Scientist: The target is a PilZ domain-containing protein from Nitrospirota, with this sequence: MSMRKKKRSFEDTRKWYRYQFFGNATVTAVKENVVFSTTIANISLSGIGLYSPVPIGTGKKVEIKVSFINRHGKVKEDVTTGVIDWQTKFKKNYLLGIIFDEELNTTNQPNLIEHLIWLINTYNWPQPYKDKRIATL

The starting minibinder is: QEEDEEELFKSPEVREFLREFEKALLGGSLTAELMEKIVDALQSKGYSTRDIILIFQYAYRKFIREIFQ

Computed backbone of the complex, before any changes:
Amino acid sequence: MSMRKKKRSFEDTRKWYRYQFFGNATVTAVKENVVFSTTIANISLSGIGLYSPVPIGTGKKVEIKVSFINRHGKVKEDVTTGVIDWQTKFKKNYLLGIIFDEELNTTNQPNLIEHLIWLINTYNWPQPYKDKRIATL
Amino acid sequence: QEEDEEELFKSPEVREFLREFEKALLGGSLTAELMEKIVDALQSKGYSTRDIILIFQYAYRKFIREIFQ
């Protein structure tokens, strides 16, 4: 039964590996009148995990401005958009799982993609998508 | 070996920058502009790109440990 294959393949076929990422995110949820800056928990081509001092709400739309220091010591910033996929409270804060409206790409997030490529190559991290060698990325 | 990261983070100068950075993180007000100012200040005092990256990473780890444990 091909359903058996599904059990393990979700981690394999999807996915965009979630990378530890040191950077800042400025989150804007206009309809909720929420704007804040926080640190990034992890990032993938399809989503981002953020620590948050406030709840926003599952299903809410957000703009995310990601700021980080690249390999040359320069602060770079890229903007993307997404939707809160899940939200959980821990201690006095929240952890937000956000799915991007579109996968990160070299056209819209050139600095972020360049930095991720460098991190992956430098630390021999898993490829962000299936079956392609990093050199063709 | 001068790569002792512990010595870097014990510098009073570096600790001052860390405090400014953590204050902004805690207040939810860290911006790319503020990050640039901190980076520029560290560069002007002779810190290498590697040291600056390590300083920022240390600050993020410390923030996560202290606020979200």
């Amino acid at each position: 039964m091909s359903m058996r294959k599904k059990k393990r393949s979700f981690e394999d076929t999807r996915k965009w590996y979630r990378y530890q990422f040191f950077g800042n995110a400025t989150v804007t949820a206009v309809k909720e009148n929420v704007v804040f800056s926080t640190t990034i928990a992890n990032i993938s081509l399809s989503g981002i995990g953020l620590y948050s001092p406030v709840p926003i709400g599952t299903g809410k739309k957000v703009e995310i401005k990601v700021s980080f220091i690249n390999r040359h010591g320069k602060v770079k910033e890229d903007v993307t958009t997404g939707v809160i996929d899940w939200q959980t409270k821990f201690k006095k804060n929240y952890l937000l799982g956000i799915i991007f409206d579109e996968e990160l790409n070299t056209t819209n997030q050139p600095n972020l993609i360049e930095h991720l490529i460098w991190l992956i190559n430098t630390y021999n991290w898993p490829q962000p998508y299936k079956d392609k060698r990093i050199a063709t990325l | 070996q001068e790569e002792d990261e512990e010595e870097l983070f014990k510098s009073p100068e570096v600790r001052e920058f860390l405090r400014e950075f953590e204050k902004a993180l805690l207040g939810g007000s860290l911006t790319a502009e503020l990050m640039e100012k901190i980076v520029d200040a560290l560069q002007s005092k002779g810190y290498s790109t590697r040291d600056i990256i390590l300083i920022f990473q240390y600050a993020y780890r410390k923030f996560i440990r202290e606020i979200f444990q």

All structures and binding effects here are computed, not measured.

What does binder swap I53->D do?

Colleague: Predicted affinity decreases, so the starting design remains the parent. In helix 4, I53 grazes target I69, N70 and R71, whereas aspartate only brushes target Y123. A charged group may be a poor substitute for that light hydrophobic cover.

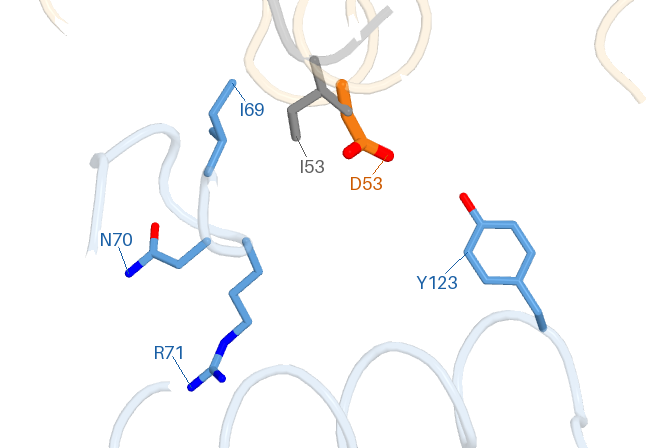
I53->D, with the old side chain gray, the new one orange, and target I69, N70, R71 and Y123 blue. Each close-up shows one of several predicted models, with close polar atoms joined by dashes; the description keeps to bonds found in a majority of the models.

Scientist: And F68->H in the binder?

Colleague: Predicted binding is greatly improved, and this candidate becomes the parent. At the end of helix 4, phenylalanine rests against target Y51 and F90. Histidine keeps the F90 contact and hydrogen-bonds to Y51, suggesting that a polar ring suits this spot.

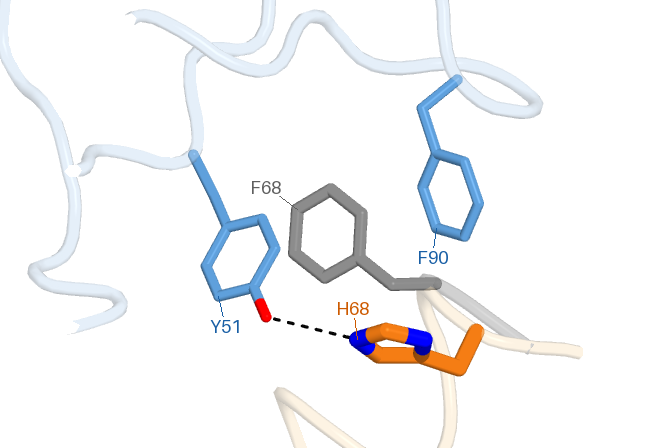
F68->H with target Y51 and F90, the old binder laid onto the new pose.

Scientist: What about H68->N?

Colleague: Predicted binding is essentially unchanged, and the parent keeps histidine. Asparagine touches target F90 but lacks the Y51 bond. Backbone bonds from binder G28 and L30 to target S37, lost with histidine, return and may compensate.

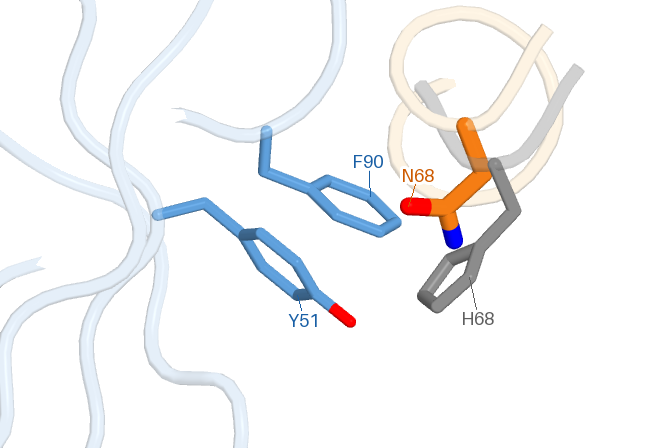
H68->N beside target Y51 and F90.

Scientist: How does A32->N + I64->Y fare?

Colleague: The modelled interaction gets much weaker, so both are dropped. In helix 3, N32 gains hydrogen bonds to target S67 and E77, while binder M35 loses its S67 contact. In helix 4, Y64 keeps isoleucine's contact with target Y51 but loses F22. Either swap could be responsible.

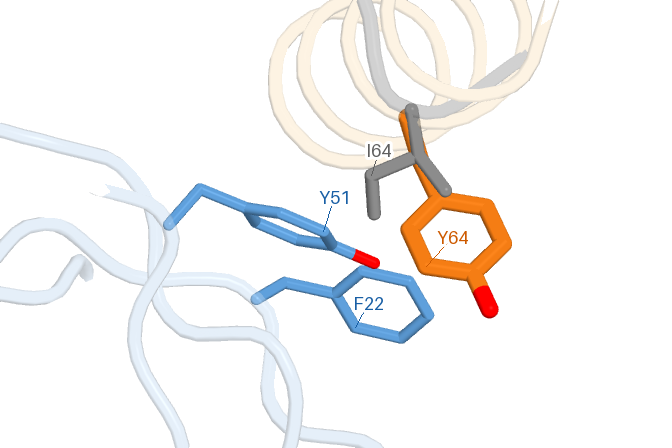
I64->Y with target F22 and Y51.

Scientist: What happens with M35->Q?

Colleague: Predicted affinity is lower, and methionine stays. From helix 3, it spreads across target S67, F68, I69 and V75. Glutamine bonds to S67 and retains V75, but that apparently cannot replace the hydrophobic packing against the other two.

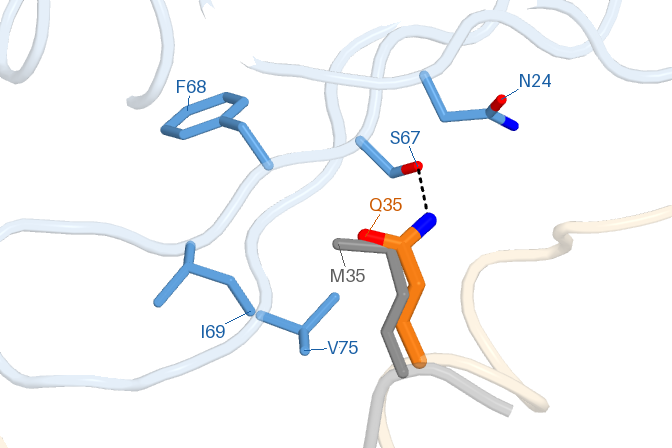
M35->Q among target N24, S67, F68, I69 and V75.

Scientist: And Q57->A + F63->I, in helix 4?

Colleague: Predicted affinity holds about level, so the parent stands. Alanine still meets target F22, suggesting that glutamine's amide matters little. I63 only skims target T39, where phenylalanine sits snugly, and binder Y60 loses T39 too, without evident net cost.

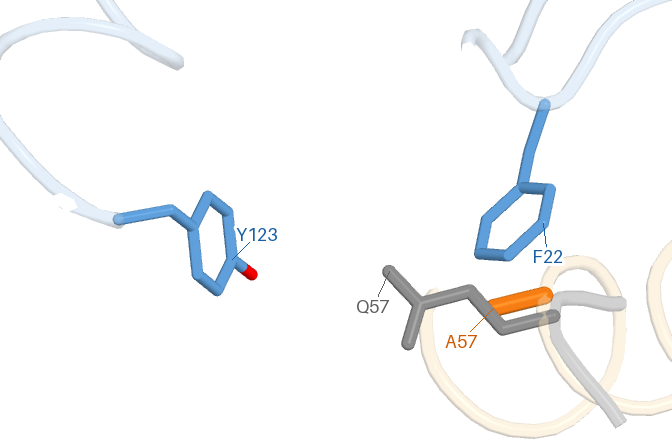
Q57->A near target F22 and Y123.

Scientist: What does I53->V give?

Colleague: This candidate is less likely to bind, by the model, and is set aside. In this parent, I53 lies against target R71; the shorter valine only grazes target I69 and N70. As with aspartate, lost hydrophobic reach is a plausible cause.

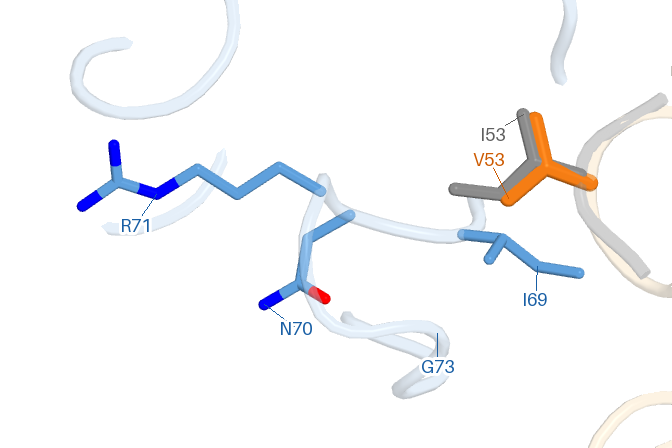
I53->V with target I69, N70, R71 and G73.

Scientist: And the pair I53->V + I67->L?

Colleague: Predicted binding is reduced, and the pair is dropped. Valine again makes only glancing contacts, while position 67, in helix 4, meets target Y51 with either side chain. The result resembles that of valine alone.

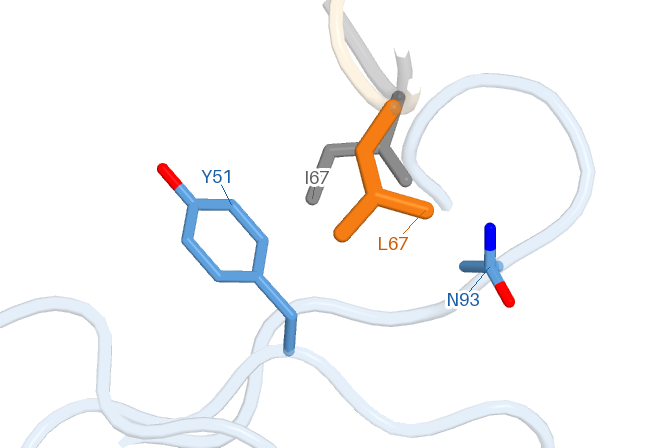
I67->L beside target Y51 and N93.

Scientist: How about M35->I?

Colleague: Predicted affinity decreases sharply, so M35 remains. Isoleucine retains target I69 but loses S67, F68 and V75. Hydrophobicity alone seems insufficient: a short, branched side chain probably cannot follow this surface as flexible methionine does.

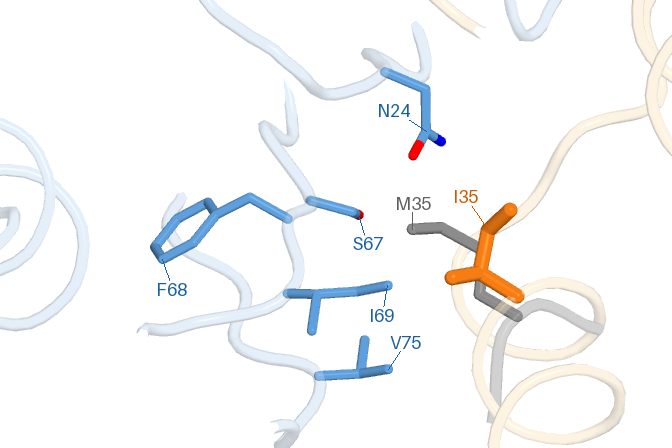
M35->I among target N24, S67, F68, I69 and V75.

Scientist: What comes of Y60->I + I67->L?

Colleague: Predicted affinity increases, and both swaps enter the parent. In helix 4, I60 keeps tyrosine's packing against target F22 and G23, giving up T39 and a hydrogen bond to N24. L67 still meets target Y51. The binder's G28 and L30 regain their backbone bonds to target S37, perhaps because a smaller residue at 60 lets their loop settle, but neither swap is tested alone.

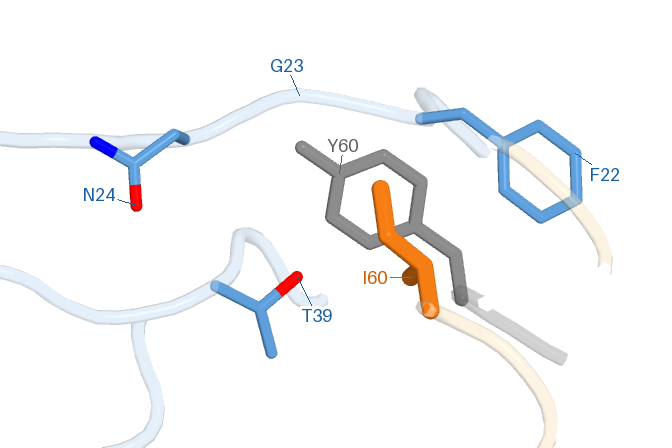
Y60->I with target F22, G23, N24 and T39.

Scientist: And M35->K?

Colleague: Predicted affinity is far lower, so the parent stays. Lysine hydrogen-bonds to target N24 and S67 but loses methionine's contact with target F68, and the binder loop's bonds to target S37 disappear. Placing a charge in this largely hydrophobic patch is probably costly.

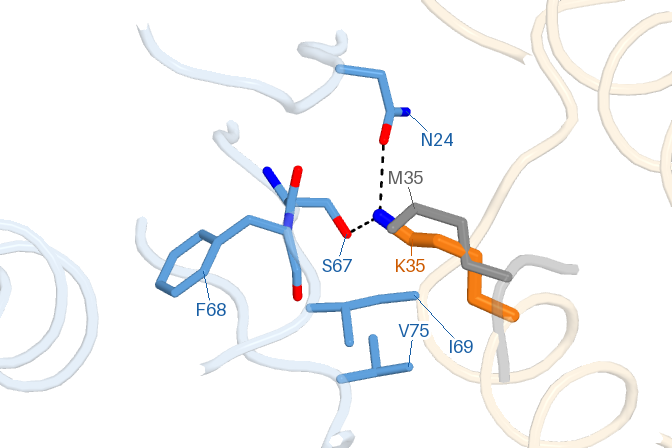
M35->K among target N24, S67, F68, I69 and V75.

Scientist: What about M35->K + I53->V?

Colleague: By the model, this candidate is much less likely to bind, and it is discarded. No reliable bound arrangement emerges, so there are no new contacts to interpret. Each swap is also unfavorable separately, though valine is tested on an earlier parent.

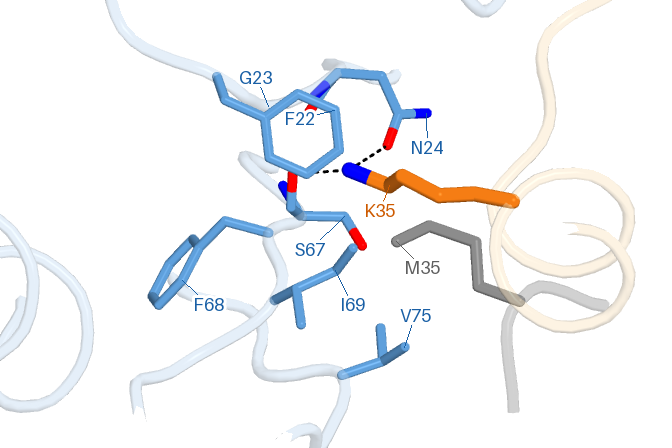
M35->K with target F22, G23, N24, S67, F68, I69 and V75.

Scientist: How does T31->D + T49->S do?

Colleague: The modelled interaction is about as strong, and neither is kept. Binder loop position 31 stays at the fringe, near target N24. In helix 4, serine loses threonine's contact with target G73 but still touches H72 and bonds to its backbone, so a small hydroxyl side chain seems adequate.

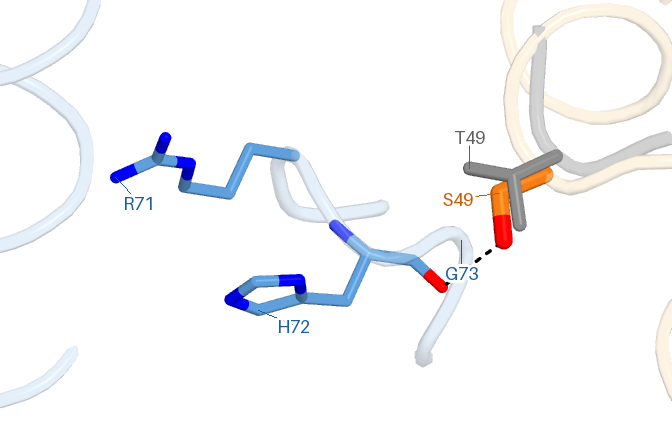
T49->S beside target R71, H72 and G73.

Scientist: And F17->Y?

Colleague: Predicted binding is effectively unchanged, leaving the parent as it is. Neither ring at this helix 2 position makes lasting contact with the target, which probably explains the indifference.

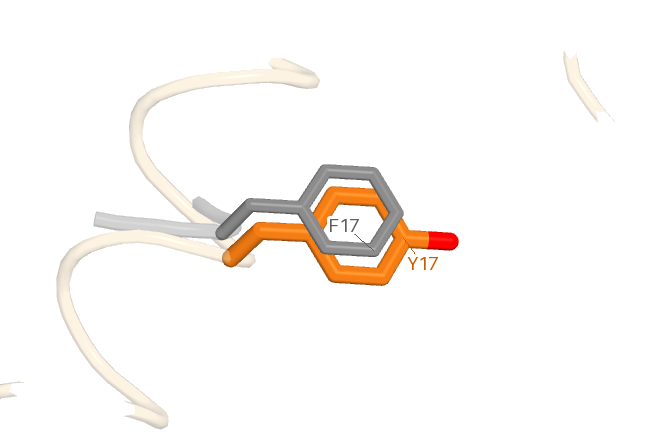
F17->Y, with no target residue close enough to draw.

Scientist: What does T49->L do?

Colleague: Predicted binding is greatly reduced, so threonine stays. T49 nestles against target H72 and G73, while the leucine candidate cannot be placed with confidence. Given that serine appears tolerated, leucine may be too bulky or may miss the hydroxyl.

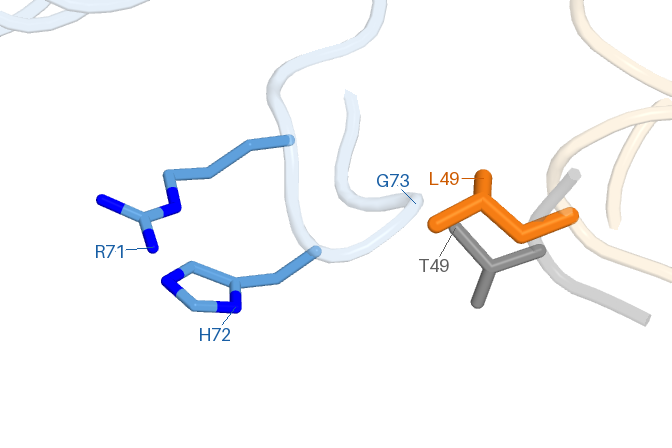
T49->L with target R71, H72 and G73.

Scientist: How about S29->A + A32->G?

Colleague: Predicted affinity is about the same, and the parent stands. Binder loop position 29 only brushes target S37 either way. G32 trades alanine's packing against target E77 for a backbone hydrogen bond to it, possibly an even exchange.

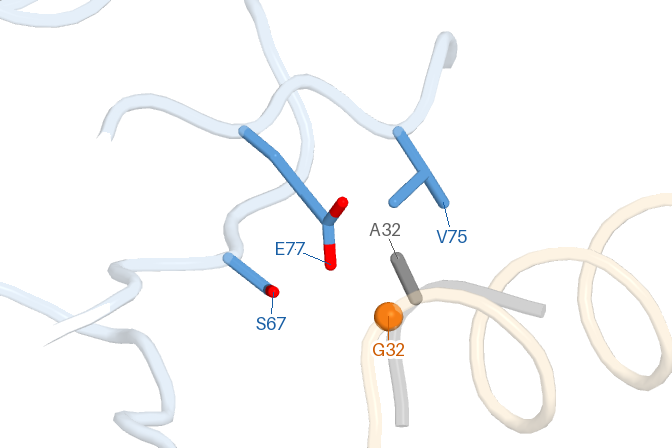
A32->G near target S67, V75 and E77.

Scientist: And F56->T?

Colleague: The modelled interaction gets far weaker, so F56 is retained. Its ring reaches from helix 4 to both target G23 and I69. Threonine is probably too small to bridge them, though this candidate yields no dependable structure to confirm that.

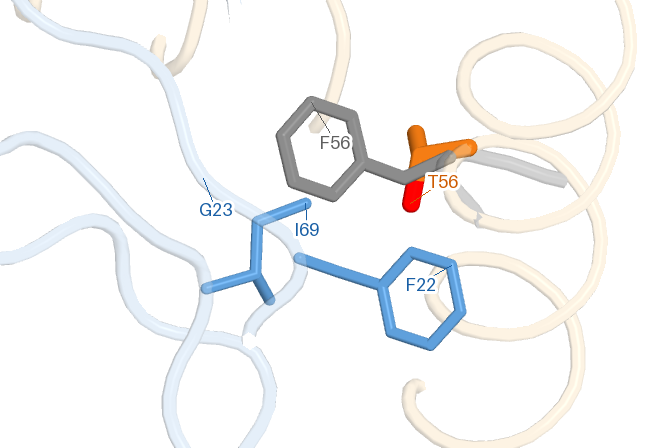
F56->T with target F22, G23 and I69, the variant laid onto the earlier design's pose.

Scientist: What happens with L25->N + Q57->R?

Colleague: Predicted affinity decreases, and neither is adopted. In helix 2, L25 hardly reaches target N24, whereas asparagine bonds to N24 and T39. R57 keeps target F22 and adds a bond to Y123. However, binder L30, A32 and V39 lose contacts with target S37, E77 and V75, respectively. Those losses may outweigh the new bonds, but the swaps cannot be judged separately.

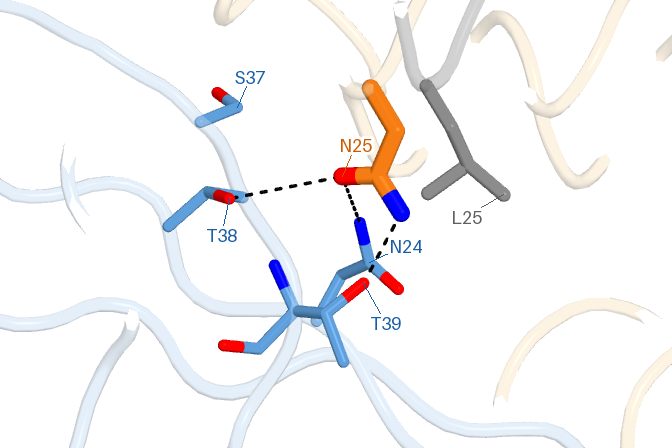
L25->N with target N24, S37, T38 and T39.

Scientist: Which design is best overall?

Colleague: The one carrying F68->H + Y60->I + I67->L, whose predicted affinity is much higher than the starting design's and whose interface is confidently modelled: QEEDEEELFKSPEVREFLREFEKALLGGSLTAELMEKIVDALQSKGYSTRDIILIFQYAIRKFIRELHQ

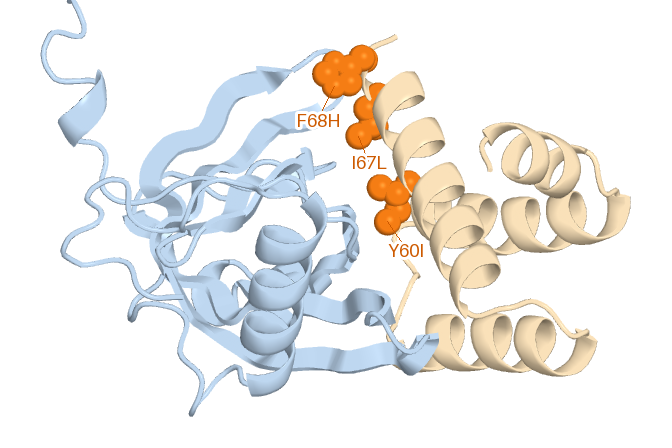
The final complex, with the target pale blue, the binder pale orange and the side chains changed from the start as orange spheres.

Scientist: So what does this target want from a binder?

Colleague: The predictions favor a hydrophobic face with polar edges. On the binder, that means a long, flexible, nonpolar M35 against target S67, F68 and V75, an aromatic F56 across target G23 and I69, and isoleucine at 53. Aliphatic residues at 60, 64 and 67 cover target F22, G23, T39 and Y51, though their evidence comes from paired swaps.

At the edges, the model favors histidine or asparagine at binder position 68 beside target F90, and a small hydroxyl side chain at 49 beside target H72. It disfavors polar or branched replacements at 35, smaller residues at 53 or 56, and leucine at 49. Extra hydrogen bonds are best avoided when they cost the central hydrophobic packing, since candidates making that trade have lower predicted affinity.